The surface this binder covers is mostly helical, a mix of aromatic, aliphatic and charged side chains with a short loop running alongside. It belongs to an NAD-binding protein from Rhodobacterales.

The target sequence is: MGATYKVVHQLAAGVHLVAAAELMALGSKAGCDPQKLFDIVSQSAGQSWMFNDRVPHILDDDYAPRSTVEIFVRDVGLVLQTGRENNMPLPLSAAAFQMLVGACGMGHGKLDDSAVVKAYEAMTGSNVVSPKES

The starting design, a 69-residue minibinder, is: MSDRFEELAAEMRRRAAIGAGDIYWFRSAFQDNRPKLSREEARALVELMLELGDPMDAEHYRELLAELD

Backbone model:
Amino acid sequence: MGATYKVVHQLAAGVHLVAAAELMALGSKAGCDPQKLFDIVSQSAGQSWMFNDRVPHILDDDYAPRSTVEIFVRDVGLVLQTGRENNMPLPLSAAAFQMLVGACGMGHGKLDDSAVVKAYEAMTGSNVVSPKES
Amino acid sequence: MSDRFEELAAEMRRRAAIGAGDIYWFRSAFQDNRPKLSREEARALVELMLELGDPMDAEHYRELLAELD
Repeated sequence: MGATYKVVHQLAAGVHLVAAAELMALGSKAGCDPQKLFDIVSQSAGQSWMFNDRVPHILDDDYAPRSTVEIFVRDVGLVLQTGRENNMPLPLSAAAFQMLVGACGMGHGKLDDSAVVKAYEAMTGSNVVSPKES
Repeated sequence: MSDRFEELAAEMRRRAAIGAGDIYWFRSAFQDNRPKLSREEARALVELMLELGDPMDAEHYRELLAELD
């Protein structure tokens, strides 16, 4: 019983995390200043705890793990398994899962879970924040 | 134990009591506050997270505990 509530909660955590990364990646492509975008969204109806906590890591280019991408692969995988067992469609979780797996495939599995944004950046060729130039 | 340690421990217990003791919150709160904690306090908090957390996450908390030794 308690484990089921946890797995169902992880749907929201995983989807909100990937949505936060997708939001910031879209903003980058659309020409938004990433700090200003964060400042607006974090106080708006589109915020989430995951957005507010994890997007600052992206803005700081700091992927030292608080939790990791691979933990979310495990957890969203369990969410999808629970959906299958109950004949419950989970299209948002399925899409989120693919981005998390993609980030692991690039070698980011042990980085902070906000590193899922790196999968978006690789696909678009645009970074949310510029890495330092030498 | 410091005031910061006591505040974190109390919040972890409160969340666990209502089923809201997830690893994403626990570990983030611990890591963000790590510089304000002694090694002894940090170890005590990780042991608390092991006690309060979900068994499926226990290996991750044990790894964190080992990093403090």

Every structure and binding outcome here is predicted, and none has been measured.

At the start, binder helix 2 sets Y24 against target H9, Q10, A13 and F72, and W25 against target W49. Binder R27, S28, Q31 and D32 gather around R66 in the target's loop. From binder helix 4, M56, D57 and H60 reach a patch formed by target K6, I71, R74 and L78.

The first step is Y24E, and the predicted interaction with the target suffers badly. The tyrosine packs its ring into the target and hydrogen-bonds to D75 there, whereas the glutamate variant cannot be placed reliably. Losing the ring and bringing a negative charge toward an aspartate are both plausible causes.

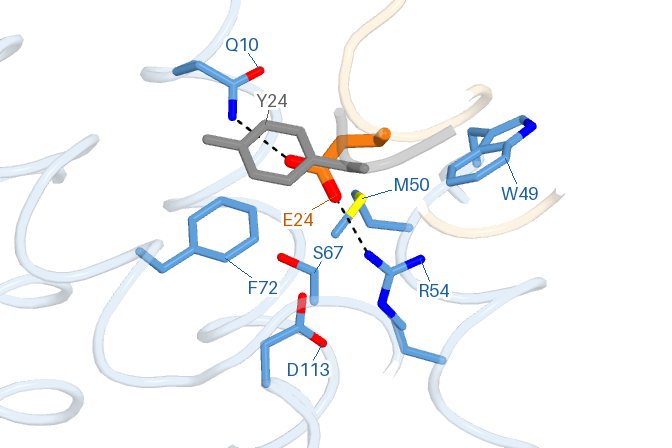
Y24E near target Q10, R54 and F72, with the old side chain in gray, the new one in orange and target residues in blue. Dashes in these pictures mark polar contacts in a single prediction; the text counts only contacts that most of the models share.

With R27D and M56K together, the computed affinity declines steeply. Binder R27 normally hydrogen-bonds to the backbone of target R66, and M56 lies against target K6, R74 and L78. No convincing complex emerges. A lysine among basic residues may be unwelcome, but I cannot separate the two substitutions.

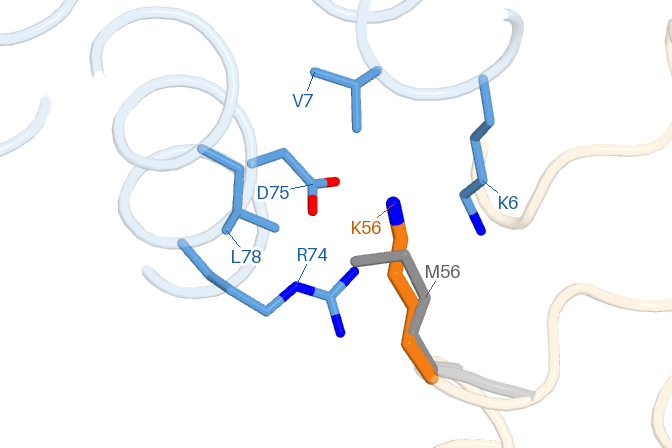
M56K, overlaid on the parent's pose, beside target K6, R74 and L78.

Next come I23F and W25M, giving a modelled interface that is likely worse than that of the parent sequence. The phenylalanine only grazes the target, as the isoleucine does, and the methionine still meets target W49. Binder M56 picks up target V7, but D22 and Y24 both lose target H9, which may account for the cost.

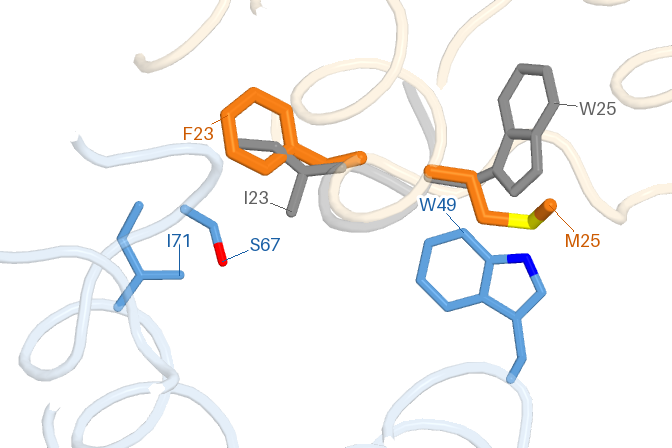
I23F and W25M with target W49, S67 and I71.

With D57R and H60R, predicted engagement of the target wanes sharply. In the parent, D57 forms salt bridges with target K6 and R74, and H60 rests on target I71. The variant finds no dependable binding mode, perhaps because two new positive charges face an already basic patch.

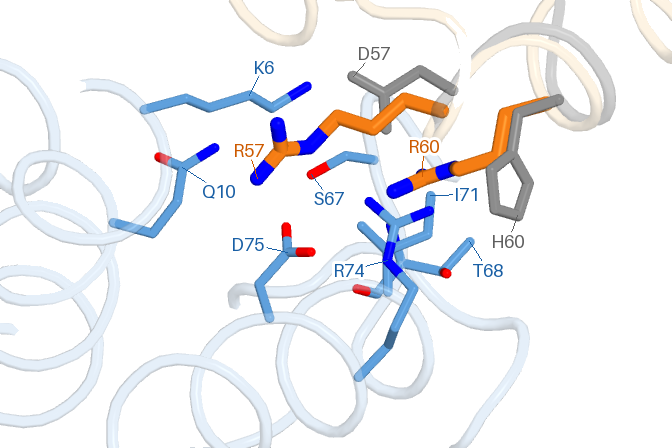
D57R and H60R, overlaid on the parent's pose, near target K6, I71 and R74.

The following step pairs G21N with E47R, and the predicted interaction benefits. The loop glycine has no lasting contact, while asparagine offers a hydrogen bond to target K6. Position 47, in binder helix 3, makes no steady contact either way. I suspect the asparagine, though it is not tested alone. Both substitutions enter the parent sequence.

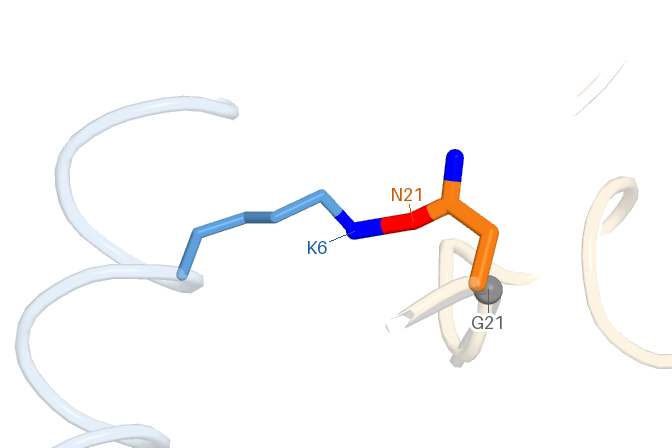
G21N beside target K6.

For Y24D with R27K, the computed affinity falls a long way. Lysine preserves the arginine's contacts with target R66. Aspartate keeps the hydrogen bonds that residue 24 now makes to target Q10 and R54, and still touches F72, but it gives up H9, A13 and D75 and sits near the target's acidic D113. The contacts therefore point toward position 24.

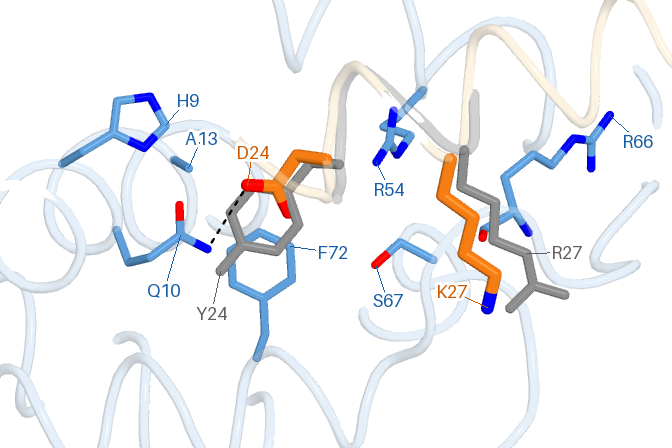
Y24D and R27K among target Q10, R54, R66 and F72.

M56L with H60T yields a modelled interface about equal to the parent's. Leucine retains the backbone hydrogen bond to target R74 without the methionine's packing, and the shorter threonine only brushes target I71. Those packing contacts seem to matter little in this background, and the parent sequence stays.

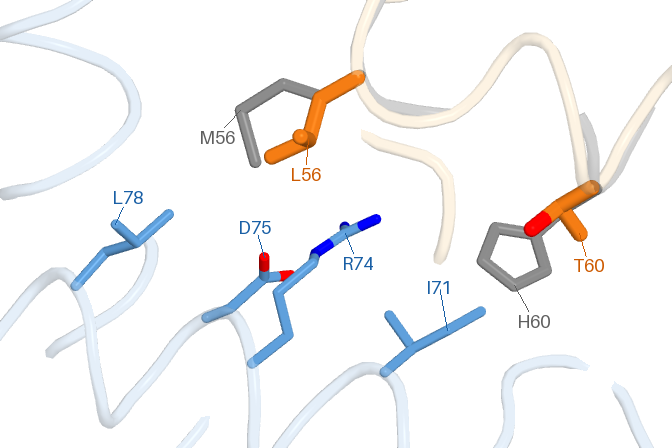
M56L and H60T facing target I71, R74 and L78.

With N21G and D54E, predicted engagement weakens greatly. Returning to glycine removes the hydrogen bond to target K6, while the longer glutamate adds a salt bridge to that same lysine. The result fits a useful role for binder N21, although the glutamate could carry a cost of its own.

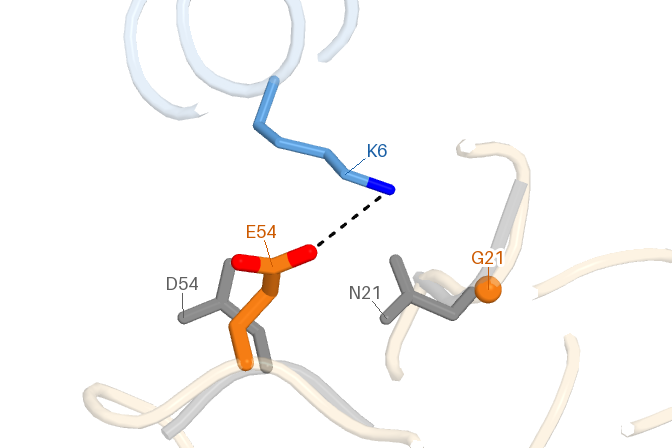
N21G and D54E around target K6.

Combining Y24W and S28H, the predicted interaction suffers severely. The tyrosine is closely surrounded, and the small serine hydrogen-bonds to target D53 while lying against R66. With larger rings at both positions there is no trustworthy placement, so crowding is only a guess.

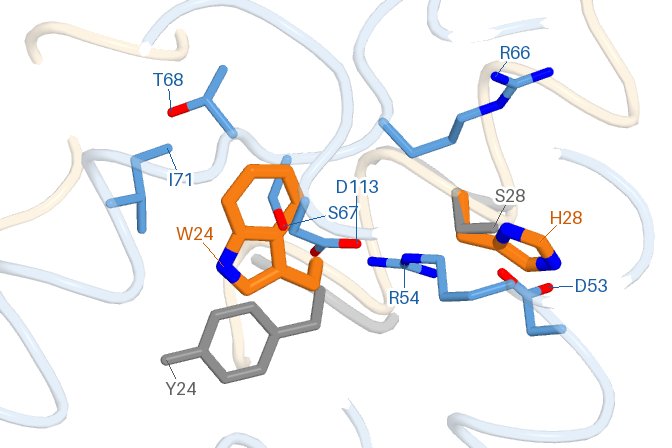
Y24W and S28H, overlaid on the parent's pose, near target D53, R54 and R66.

For R27A alone, the computed affinity improves greatly. Alanine gives up the arginine's hydrogen bond to the backbone of target R66 but still lies against that residue. Binder H60 now bonds to the R66 backbone instead, and binder D32 regains its salt bridge with R66. My reading is that removing a bulky cation beside a target arginine lets its other partners settle in. R27A joins the parent sequence.

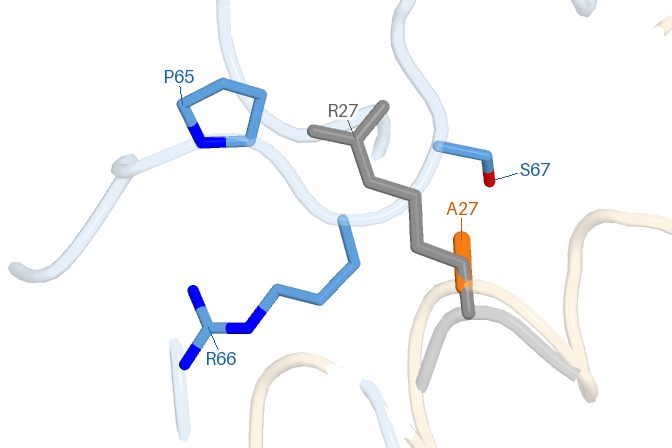
R27A against target P65, R66 and S67.

Y24F with M56W gives a modelled interface that is likely poorer than this new parent's. Phenylalanine remains well packed but, lacking the hydroxyl, loses the hydrogen bonds to target Q10 and D75. Tryptophan trades packing against target R74 and L78 for A3 and K6, and binder D57 comes close to the like-charged target D75. Either substitution could be responsible.

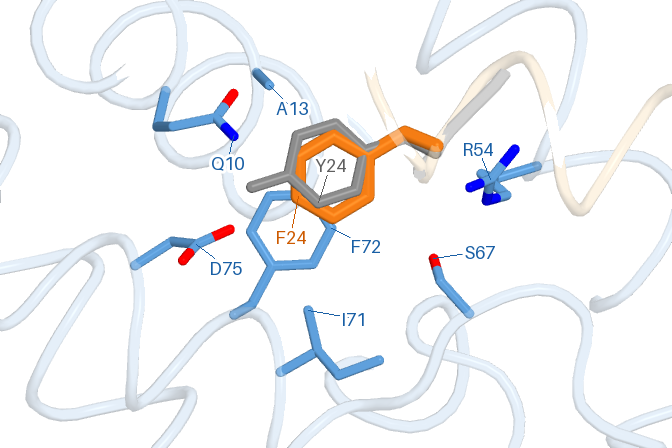
Y24F among target Q10, A13, F72 and D75.

With S28E and M56Q, predicted engagement persists essentially unchanged. Glutamate forms salt bridges with target R54 and R66 and a hydrogen bond to H57, but it also sits near the target's acidic D53 and D112, and binder D32 loses its bridge to R66. Glutamine keeps only the backbone bond to target R74. Gains and losses may cancel, and neither substitution is retained.

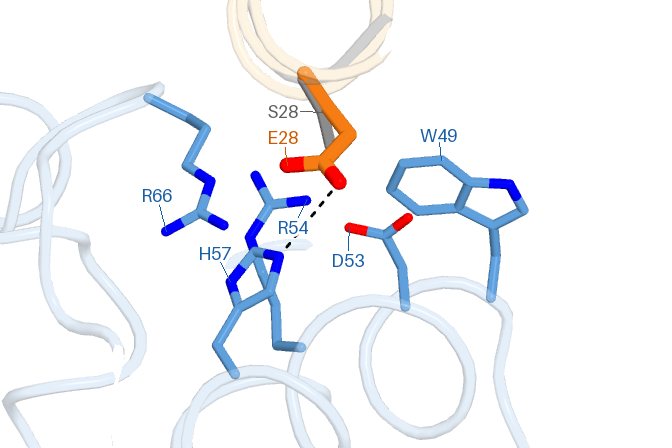
S28E with target D53, R54, H57 and R66.

Under I23H, the predicted interaction suffers. Histidine maintains the contact with target I71 and adds a hydrogen bond to S67. However, binder Y24 loses its bonds to target Q10 and R54, and binder A27 comes away from target R66. The new polar contact appears to be made at its neighbours' expense.

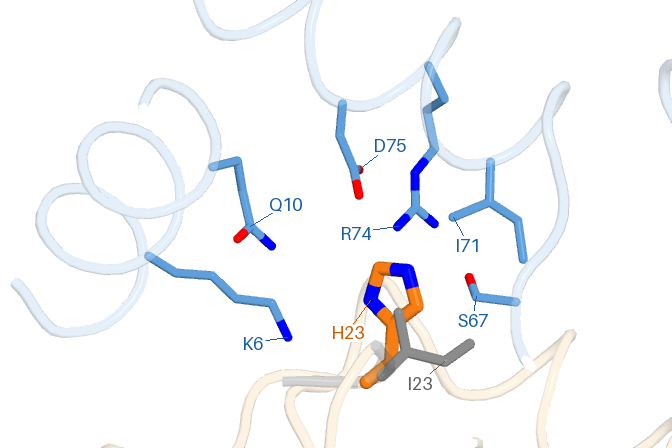
I23H near target Q10, S67 and I71.

For Y24W with M56L, the computed affinity drops steeply. The indole covers much the same surface as tyrosine, but hydrogen-bonds to target S67 in place of Q10, D75 and R54. Leucine holds just the backbone bond to target R74, and binder S28 and D32 lose contacts with target R66. The larger ring may be displacing helix 2.

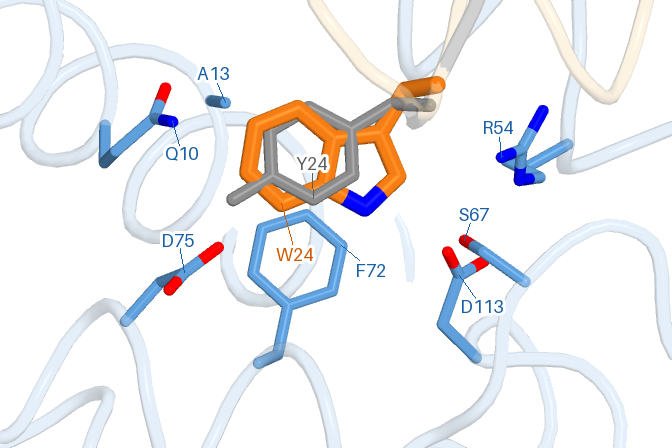
Y24W among target Q10, S67, F72 and D75.

Y24I by itself leaves the modelled interface likely worse than the parent's. The branched side chain reaches only target M50 and F72, and all the tyrosine's hydrogen bonds go. Binder A27, S28 and M56 also lose contacts, which suggests that hydrophobicity alone cannot seat the binder as tyrosine does.

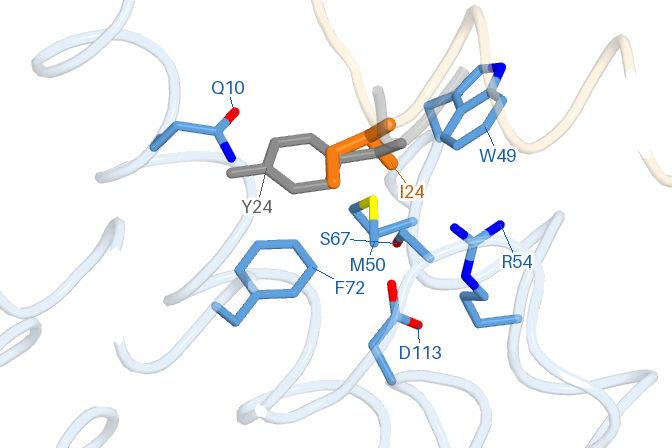
Y24I with target Q10, M50 and F72.

With M56L alone, predicted engagement holds steady, and the parent sequence is kept. Packing against target R74 and L78 disappears, but the backbone hydrogen bond to R74 survives. This also implicates the tryptophan in the large loss seen when M56L accompanies Y24W.

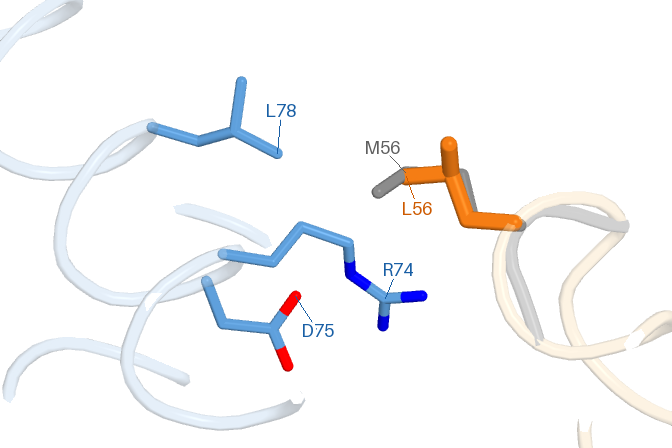
M56L beside target R74, D75 and L78.

With Q31F, the predicted interaction suffers heavily. Glutamine lies along target R66, and once phenylalanine replaces it the binder has no well-defined position on the target. A rigid, nonpolar ring may fit poorly beside this charged loop residue.

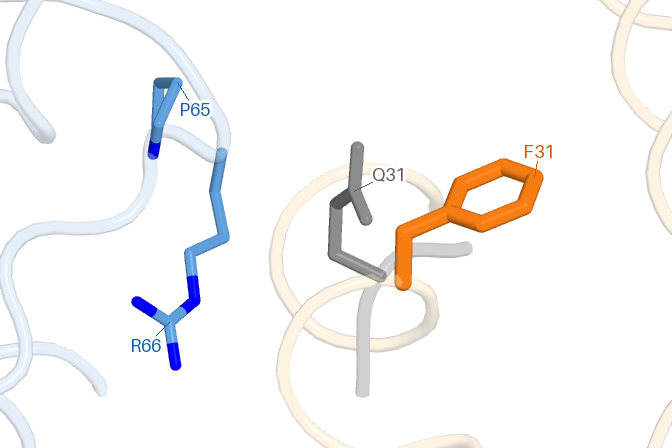
Q31F, overlaid on the parent's pose, next to target P65 and R66.

For A27Y, the computed affinity declines sharply. Tyrosine touches target S67 as well as R66, yet binder H60 loses its hydrogen bond to the R66 backbone. That bond is also absent with arginine at 27, so bulk here probably obstructs the histidine's approach.

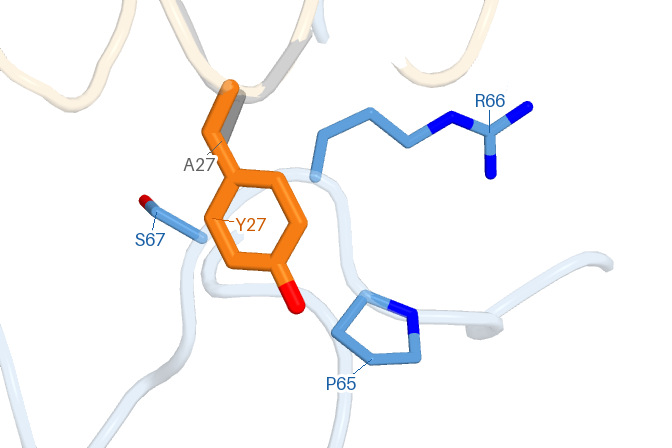
A27Y against target P65, R66 and S67.

Q31I produces a modelled interface likely far worse than the parent's. Isoleucine lies against target R66 just as glutamine does, so the contacts do not explain the loss. Together with Q31F, it suggests a preference for a flexible, polar side chain.

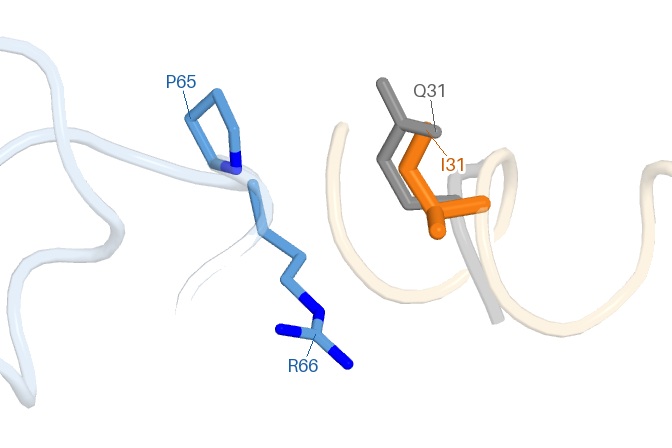
Q31I next to target P65 and R66.

The best design overall carries G21N, R27A and E47R. It is predicted to bind far better than the start, with a confidently modelled interface.

Its sequence is: MSDRFEELAAEMRRRAAIGANDIYWFASAFQDNRPKLSREEARALVRLMLELGDPMDAEHYRELLAELD

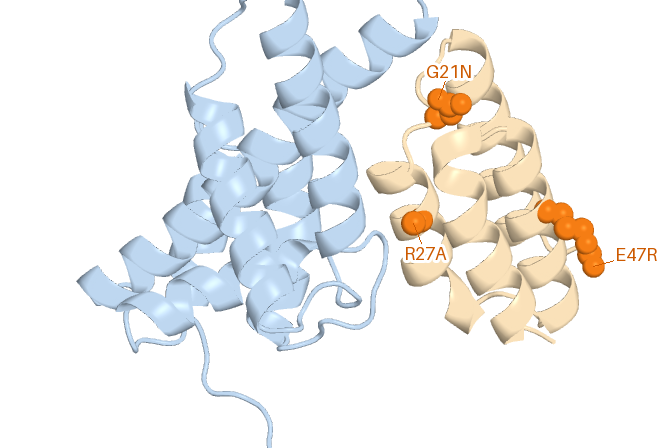
The final complex, with the target in pale blue, the binder in pale orange and the side chains that differ from the start as orange spheres.

For this target, the predictions favor an interface built on binder helix 2. Position 24 wants tyrosine, whose ring fits against target H9, Q10, A13 and F72 while its hydroxyl reaches Q10 and D75. Every variant with an acidic, aliphatic or different aromatic residue there fares worse. Around target R66, the preferred arrangement is a small alanine at 27 and a polar glutamine at 31, with binder D32 pairing with the charge and H60 bonding to the backbone. Bulk at 27 and hydrophobic replacements at 31 are best avoided, and isoleucine suits 23 better than histidine.

Toward the target's basic K6 and R74, the predictions favor a hydrogen-bonding asparagine at binder position 21, an acid at 57 and no added positive charge, though that evidence comes from paired substitutions. Binder position 56 is more forgiving, accepting methionine or leucine with its backbone bond to target R74 intact. Throughout, an extra contact tends to bring no predicted gain when it loosens binder Y24 or the cluster around target R66.